# Designing a minibinder against a putative pre-16S rRNA nuclease

The target, a putative pre-16S rRNA nuclease from Actinomycetota, possibly one domain of it: MRALGLDLGTKRIGLATSDISGLIATPHSTLNRSSSVRRDHESIARIVESEEVEIVVVGLPIRMNGELGPAAEAANREAAKLGTVLRVPVIMFDERMTTVAADRALKEANISASRRREFVDRVAAAVMLQTWLDRGCPR

The starting design, a 79-residue minibinder: NPPTEEELIEAAKKVAEKEAKKGDEEAIEILKVVKENPGVLEEAEKKLKKLLKNIKDPEDKLIVAYVVLQSVAMQKKNQ

Structure prediction before any mutation:
């Protein structure tokens, strides 16, 4: 099953895809947020078509106490809007991932700043998607 | 010889150790979870092996290793 993982960041959207068998997630690309959510979602729709994606998995940051915070609520709203554009299911998957901390830590390891920020975002999507695959693709 | 998943996870742990000394709260938490749950490193190695299948660049491998270590540690904390 070809899946697309999304990390819906405020500045960038990280994308990862699974292989056709749904075993391995790979970082795909990073979309810089435009001034138009509709344009961003149209870009995602083009990737869904070109990669023959069958399901979209969006990371949902749930607080440790099980409650949804503002970030999770925003992700839910955007995923619902995205679902009206796509011809495939869009689901949420529980994840706790922050690219800000990873970016800060890797900056100190002297990894290139411009390449690092975009790559960390799509790696976050890939790690989330891999976790979803390893858990049996729960819906 | 390219680094193994174990060597990459160890390098990622060293990055976290450096950041923890600077007061990075998430790095401190990662290291606490690793200390309290030794199997976290092995779980991270297994996940990293899958994610590296299509990644060739050594710098990219370290980035993936750090994000994997962070993810596995935080998921263990939430269990």
């Amino acid at each position: 099953m070809r899946a697309l993982g999304l990390d819906l960041g405020t500045k960038r959207i990280g994308l990862a895809t699974s292989d056709i068998s749904g075993l391995i997630a790979t970082p795909h690309s990073t979309l810089n947020r435009s001034s138009s959510v509709r344009r961003d979602h149209e870009s995602i729709a083009r990737i869904v078509e070109s990669e023959e994606v069958e399901i979209v998995v969006v990371g949902l940051p749930i607080r440790m106490n099980g409650e949804l915070g503002p970030a999770a609520e925003a992700a839910n709203r955007e995923a619902a809007k995205l679902g009206t554009v796509l011809r495939v299911p869009v689901i949420m998957f529980d994840e706790r991932m922050t690219t800000v901390a990873a970016d800060r830590a890797l900056k100190e390891a002297n990894i290139s700043a411009s390449r690092r920020r975009e790559f960390v975002d799509r790696v976050a999507a890939a790690v989330m998607l891999q976790t979803w695959l390893d858990r049996g693709c729960p819906r | 010889n390219p680094p193994t998943e174990e060597e990459l996870i160890e390098a990622a742990k060293k990055v976290a150790e450096k950041e923890a000394k600077k007061g990075d709260e998430e790095a401190i938490e990662i290291l606490k979870v690793v200390k309290e749950n030794p199997g976290v490193l092995e779980e991270a190695e297994k996940k990293l092996k899958k994610l590296l299948k299509n990644i060739k660049d050594p710098e990219d491998k370290l980035i993936v290793a750090y994000v994997v270590l962070q993810s596995v540690a935080m998921q263990k904390k939430n269990q």

## The site

The target presented a largely helical surface, with a hydrophobic stretch (Met97, Leu106, Ile111, Phe119, Val123, Val127) bordered by charged residues such as Arg104, Glu108, Arg115 and Asp134. The binder laid its fourth helix along this stretch. Its first and second helices met the target's Ala101 to Glu108, and its third reached the target's Ile24, Ala25 and Gln130.

All structures and binding outcomes here were computed, and none was measured. Each mutant was compared with the working design, the best sequence up to that point.

## E59Y + D60E + V68P

In the binder's fourth helix, Glu59 rested on the target's Ile111, Asp60 paired with Arg115 and touched Phe119, and Val68 grazed Val127. Judged against the starting design, this mutant's predicted hold on the target was far looser. No reliable complex emerged. Proline may have disrupted the helix, although the three replacements could not be separated.

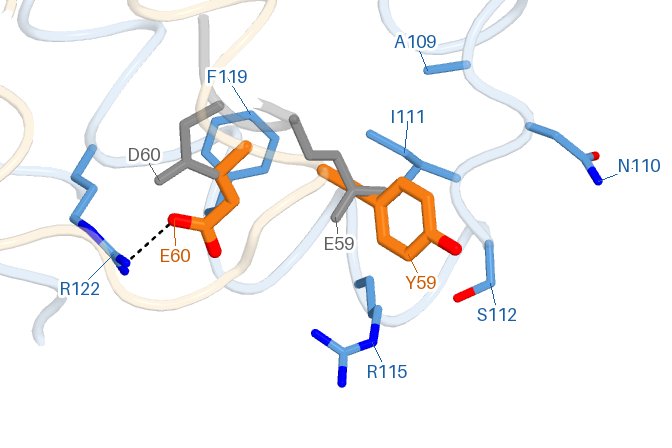
E59Y and D60E near the target's Ile111, Arg115 and Phe119, with old side chains gray, new ones orange and target residues blue. Only one of the repeated predictions is pictured each time, with dashes for its possible hydrogen bonds; the text counts only contacts that most of the models share.

## K18Q + D57E + Q70E

The binder's Lys18 brushed the target's Glu108, and Asp57 formed a salt bridge with Arg115. Binder Gln70 lay against the target's Met97 and hydrogen-bonded to the Thr98 backbone. Following these replacements, the modelled complex was much less stable. Gln18 and Glu57 made no lasting contact, and Glu70 merely rested on Thr98. Polar links had gone at two places, but no single replacement could be blamed.

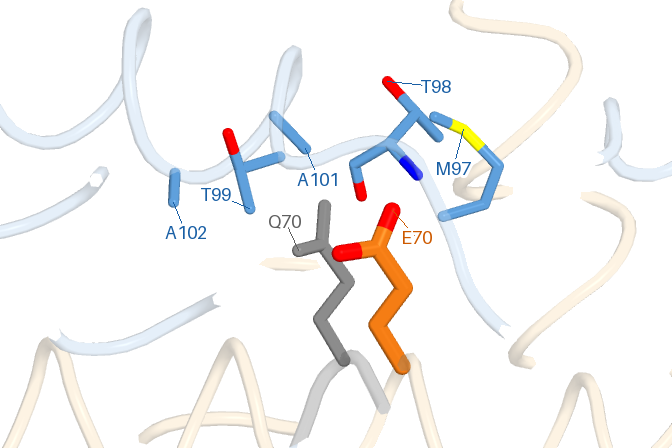
Q70E beside the target's Met97 and Thr98.

## K50L + Y66R

The binder's Lys50 lay across the target's Ile24 and Gln130 and paired with Asp134, while Tyr66 covered the target's Ala102 and Ala105. With both replacements swapped in, the design ended up a far weaker predicted binder. Its position on the target became uncertain. Leucine could not keep the salt bridge, and arginine probably suited the nonpolar alanines poorly.

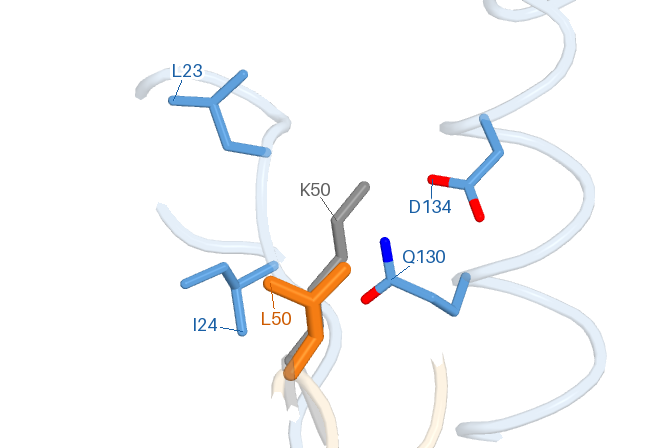
K50L near the target's Ile24, Gln130 and Asp134.

## E26G + N54K + Y66D

The binder's Glu26 touched the target's Ala101, its loop residue Asn54 hydrogen-bonded to the target's Thr26, and its Tyr66 covered the alanine pair. Against the working design, this mutant's computed hold was much looser. It had no dependable placement. Glycine tends to destabilize helices and aspartate offers little nonpolar surface, so either may have contributed.

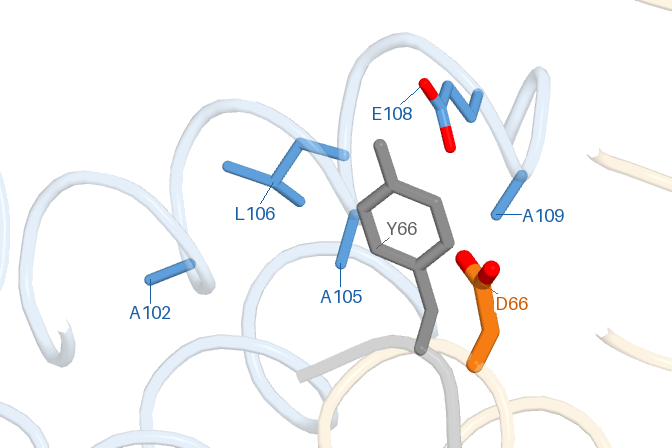
Y66D facing the target's Ala102, Ala105 and Leu106.

## E26V + D57H + E59D

These replacements involved three acidic binder residues: Glu26 on the target's Ala101, Asp57 paired with Arg115, and Glu59 on Ile111. Following the change, the complex was predicted to be more stable, and this mutant became the working design.

Val26 touched both Ala101 and Met64 of the target, Asp59 stayed on Ile111, and His57 only grazed Arg115. The binder's Asn78 also gained a hydrogen bond to the target's Arg96. Valine plausibly suited its nonpolar neighbors better than glutamate had, though its share was not isolated. The salt bridge at binder position 57 was evidently dispensable here.

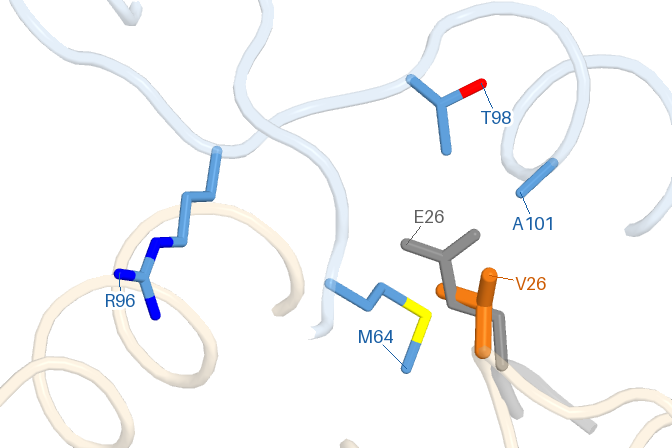
E26V near the target's Met64 and Ala101.

## K22M + Q70L

The binder's Lys22 paired with the target's Glu108, and Gln70 bonded to the target's Thr98 backbone. Swapping in both replacements gave a far weaker binder in the prediction. No convincing complex formed, perhaps because neither nonpolar side chain could maintain the polar link it inherited.

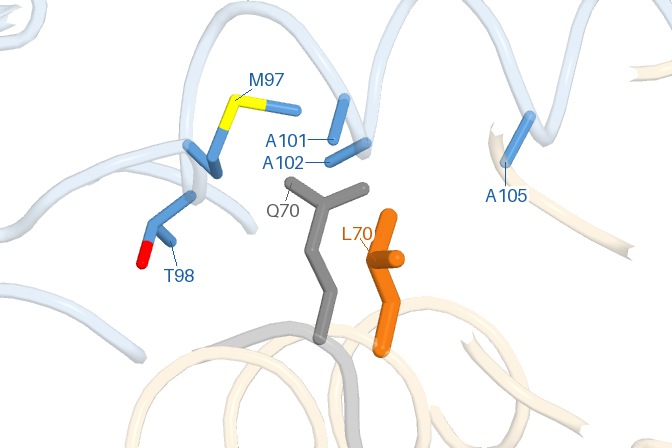
Q70L beside the target's Met97, Thr98 and Ala102.

## K22F + D60N + V68A

Binder residues Lys22 and Asp60 made salt bridges to the target's Glu108 and Arg115, respectively, and Val68 just reached Val127. Compared with the working design, the mutant's expected hold was far looser. Its docking was unresolved, and removing two charge pairs at once was a likely cause.

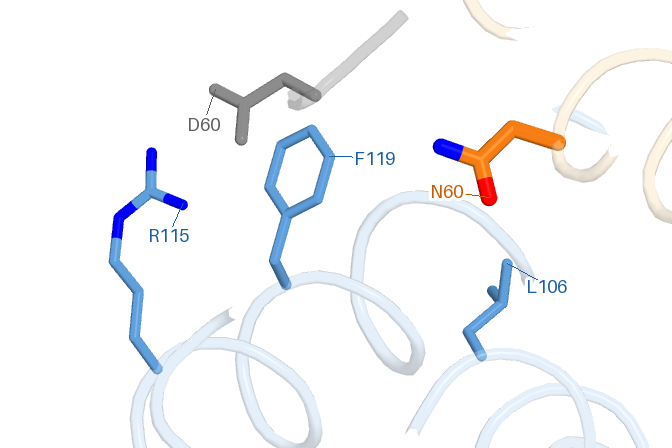
D60N, superimposed on the working design's pose, near the target's Arg115 and Phe119.

## E19F + E25V

The binder's Glu19 sat on the target's Ala105, close to the like charge of Glu108, while Glu25 skimmed the target's Met64. After these replacements, the computed complex was much less stable. No trustworthy arrangement was found. Removing a repulsion might have helped, so the contacts did not explain the loss, though phenylalanine may have been too bulky.

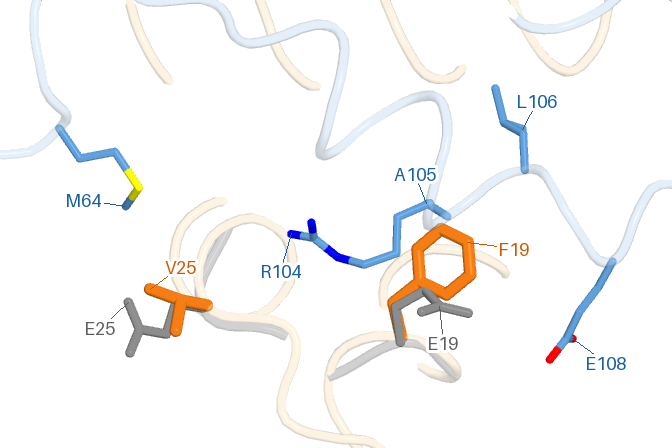
E19F and E25V, overlaid on the working design's pose, near the target's Met64, Ala105 and Glu108.

## Q75I

Late in the binder's fourth helix, Gln75 hydrogen-bonded to the target's Glu95 and Arg135. With isoleucine swapped in, the design became a far weaker predicted binder. Ile75 made only glancing contact with the target's Thr131 and Arg135, and binder Ile63 lost the target's Val120. This single replacement suggested that the charged rim needed a polar partner.

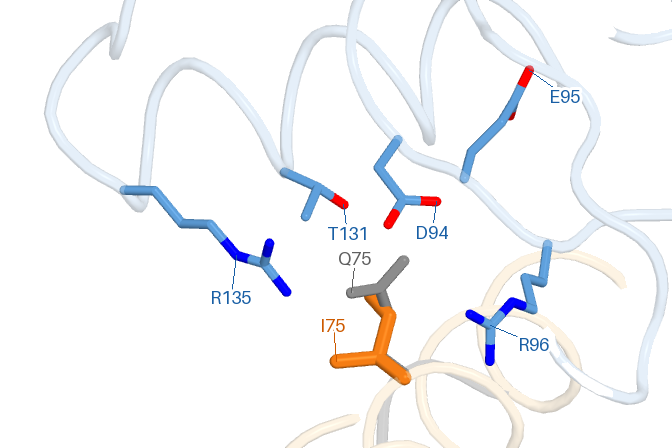
Q75I among the target's Glu95, Thr131 and Arg135.

## K22N + L51Q + Y66K

The binder's Lys22 paired with the target's Glu108. Binder Leu51 nestled among the target's Ala25, Ala126, Val127 and Gln130, and Tyr66 covered Ala102, Ala105 and Leu106. Relative to the working design, the modelled hold was much looser. The mutant found no settled position, plausibly because it gave up a salt bridge and made two nonpolar contacts polar.

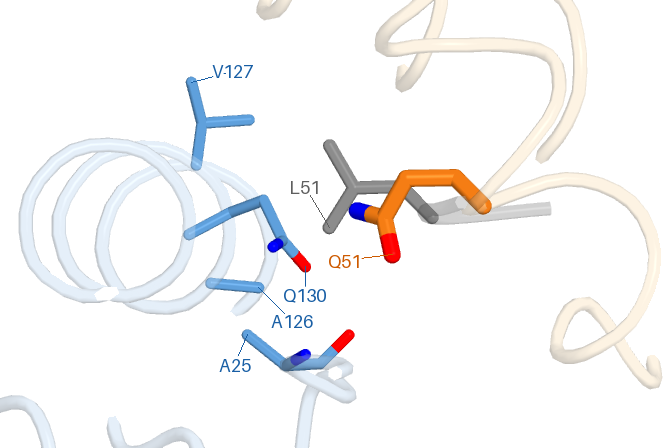
L51Q, placed on the working design's pose, among the target's Ala25, Ala126, Val127 and Gln130.

## K50M + N54V

The binder's Lys50 touched the target's Ile24 and Gln130 and paired with Asp134, while Asn54 touched and hydrogen-bonded to the target's Thr26. Following both replacements, the complex was predicted to be far less stable. The binding geometry was uncertain. Methionine, like leucine earlier, lacked the charge to pair with Asp134, but valine's inability to hydrogen-bond through its side chain could also have mattered.

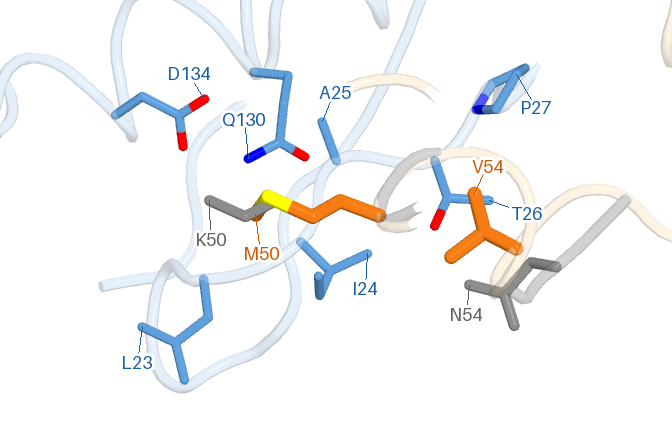
K50M and N54V, superimposed on the working design's pose, near the target's Ile24, Thr26 and Asp134.

## E29R + D59S + N78D

The binder's Glu29 leaned on the target's Met64, Asp59 on Ile111, and Asn78 on Arg96, to which it also hydrogen-bonded. With the three swapped in, the design ended up a much weaker binder by computation. No reliable complex appeared. Aspartate beside arginine looked reasonable, and the contacts offered no clear explanation.

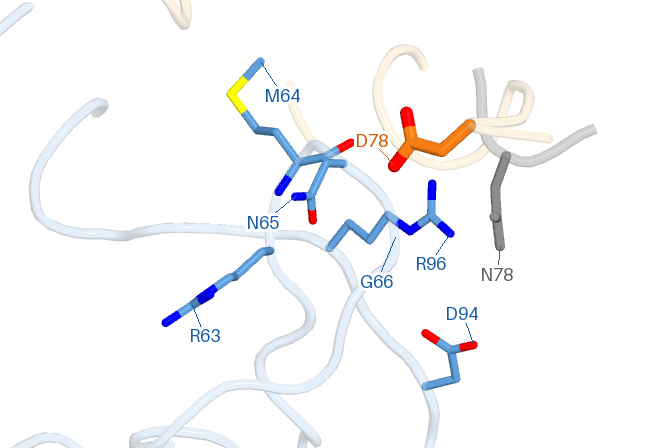
N78D, overlaid on the working design's pose, near the target's Met64 and Arg96.

## S71K

Ser71, in the binder's fourth helix, hydrogen-bonded to the target's Glu95. Judged against the working design, the lysine mutant's predicted hold was far looser. It could not be placed with confidence. Lysine might have paired with Glu95, but its long side chain probably lacked room.

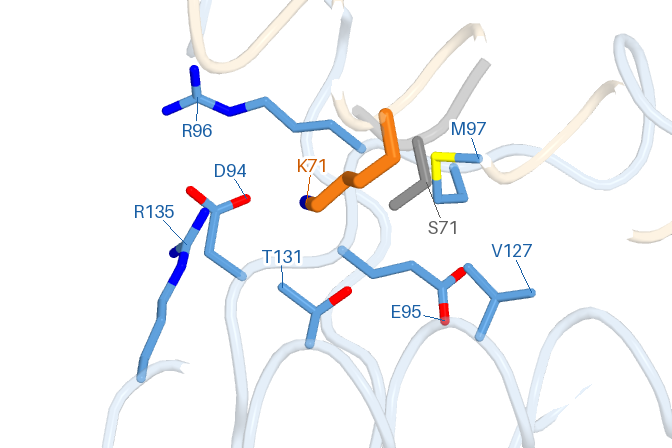
S71K near the target's Glu95, Met97 and Val127.

## Y66F

This replacement removed only the hydroxyl of the binder's Tyr66, which lay over the target's Ala102, Ala105 and Leu106. Following it, the modelled complex was less stable, though the drop was smaller than for the other rejected mutants.

Phe66 touched the target's Val100 and Ala102 instead. Binder Glu19 left the target's Glu108 and paired with Arg104, while Lys22 lost its salt bridge and Val26 lost Ala101. The hydroxyl had no identified bonding partner, but may have helped orient the ring and the neighboring helices.

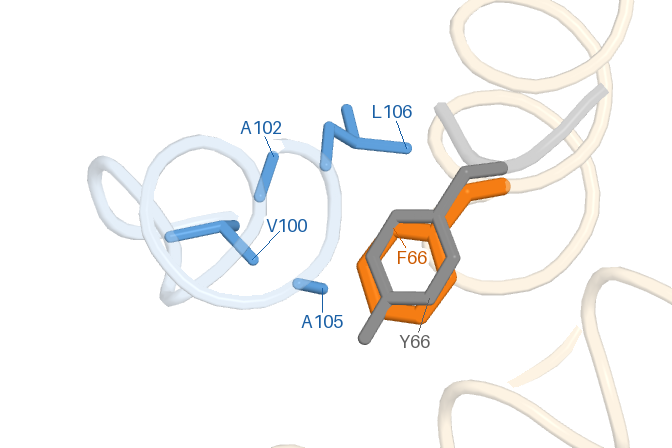
Y66F near the target's Val100, Ala102, Ala105 and Leu106.

## S71V

Here the binder's Ser71, bonded to the target's Glu95, gave way to a branched, nonpolar residue. Swapping in valine produced a far weaker predicted binder. Val71 touched the target's Val127, and binder Gln75 came to rest on Glu95. However, binder Val67 lost Val127, Glu29 lost Met64 and Asp59 lost Ile111. Together with the lysine result, this suggested that extra bulk at position 71 displaced the binder.

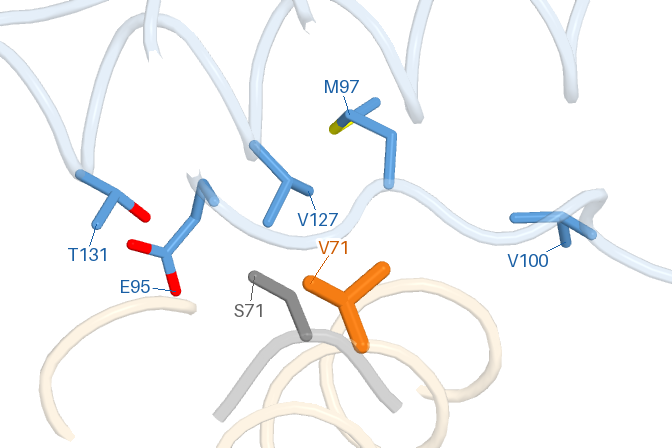
S71V near the target's Glu95, Met97 and Val127.

## E19V + Q75D

The binder's Glu19 lay on the target's Ala105 near the like-charged Glu108, and Gln75 bonded to the target's Glu95 and Arg135. Against the working design, this mutant's computed hold was firmer, and it was carried forward.

Val19 touched Ala105 and Glu108 without the repulsion, and Asp75 formed a salt bridge with Arg135. Binder Val15 shifted from the target's Ala105 to Ala109, and Leu62 reached Ile111, while Asp59 lost Ile111 and Ile63 lost Val120. Better charge matching at both sites was the likely reason, although neither replacement was tested alone.

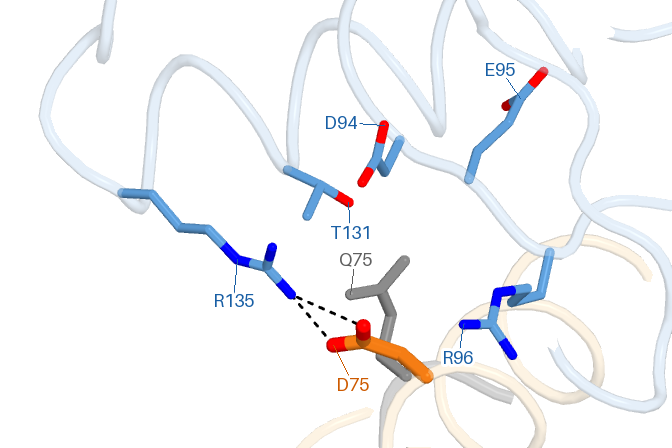
Q75D near the target's Glu95 and Arg135.

## Q70E

The binder's Gln70 touched the target's Met97 and Ala102 and bonded to the Thr98 backbone. Following this replacement alone, the predicted complex was more stable, and the mutant became the working design.

Glu70 kept Met97 and the backbone bond, for which a carboxylate may be a better acceptor. Binder Val15 regained the target's Ala105, Lys18 bonded to the Glu108 backbone, and His57 settled against Arg115, although Val26 lost Met64. The earlier loss with Q70E therefore probably reflected its companion replacements or the different background.

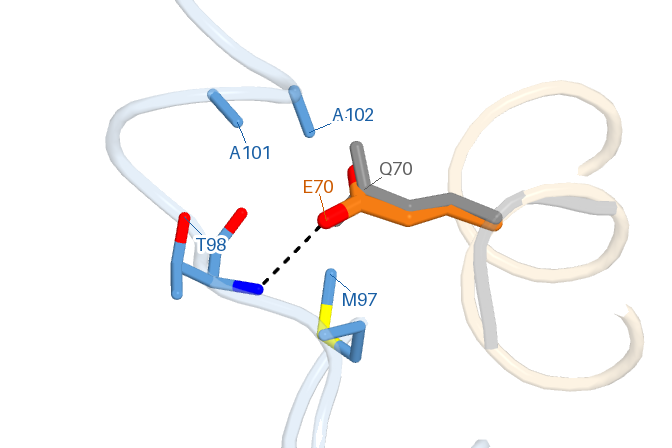
Q70E beside the target's Met97, Thr98 and Ala102.

## Y66D + K77S

The binder's Tyr66 covered the target's Ala102, Ala105 and Leu106, and Lys77 lay against the target's Met64. With both replacements swapped in, the design was expected to bind far more weakly. No credible complex formed. Both side chains were shorter, and aspartate probably left the nonpolar patch poorly covered.

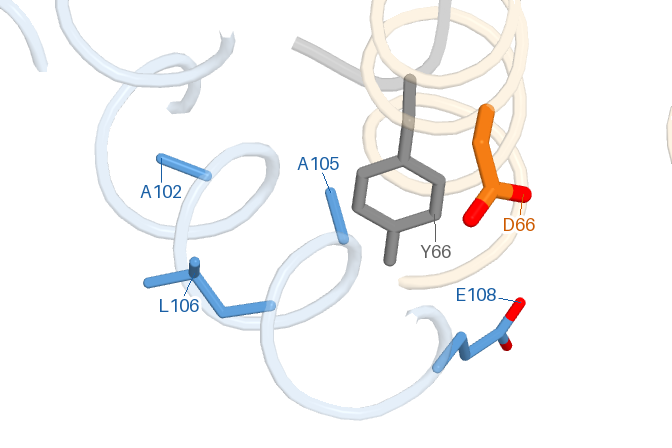
Y66D facing the target's Ala102, Ala105 and Leu106.

## L51D

In the binder's third helix, Leu51 filled the space among the target's Ala25, Ala126, Val127 and Gln130. Judged against the working design, the aspartate mutant's modelled hold was far looser. It had no well-defined position on the target. As with glutamine earlier, a polar group probably fitted this mostly hydrophobic pocket badly, and here the replacement stood alone.

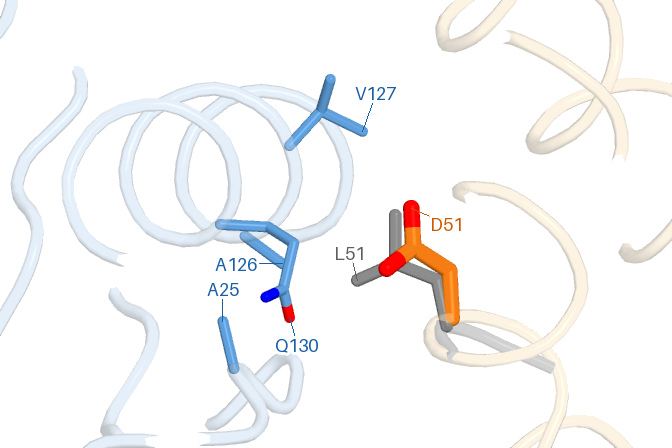
L51D, superimposed on the working design's pose, among the target's Ala25, Ala126, Val127 and Gln130.

## The final design

The best design overall carried E19V + E26V + D57H + E59D + Q70E + Q75D: NPPTEEELIEAAKKVAEKVAKKGDEVAIEILKVVKENPGVLEEAEKKLKKLLKNIKHPDDKLIVAYVVLESVAMDKKNQ

It was predicted to bind far better than the starting design, with a confidently modelled interface.

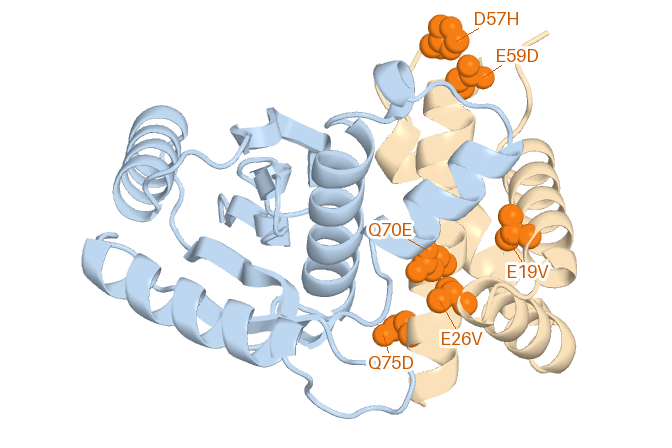
The whole final complex, with the target pale blue, the binder pale orange and side chains that differ from the start as orange spheres.

## What this target wants from a binder

The predictions favored a hydrophobic center. Binder Leu51 filled the pocket by the target's Ala126 and Val127, and Tyr66 covered Ala102, Ala105 and Leu106, where even phenylalanine did less well. Binder Ile63, Val64 and Val67, never varied, lined the target's Met97, Leu106, Phe119, Val123 and Val127. Valines at binder positions 19 and 26 appeared to suit the target's Ala105 and Ala101, though both arrived with other replacements.

Around that center, the predictions favored matched polar groups: binder Glu70 at the target's Thr98 backbone, Asp75 at Arg135, and a small serine at position 71. Binder Lys22, Lys50 and Asp60 kept salt bridges to the target's Glu108, Asp134 and Arg115. Every mutant that altered them fared much worse, though always with other changes present.

The predictions argued against charge at binder position 51, loss of the tyrosine at 66, added bulk at 71 and a nonpolar residue at 75. Less firmly, they also argued against an acid at binder position 19, beside the target's Glu108.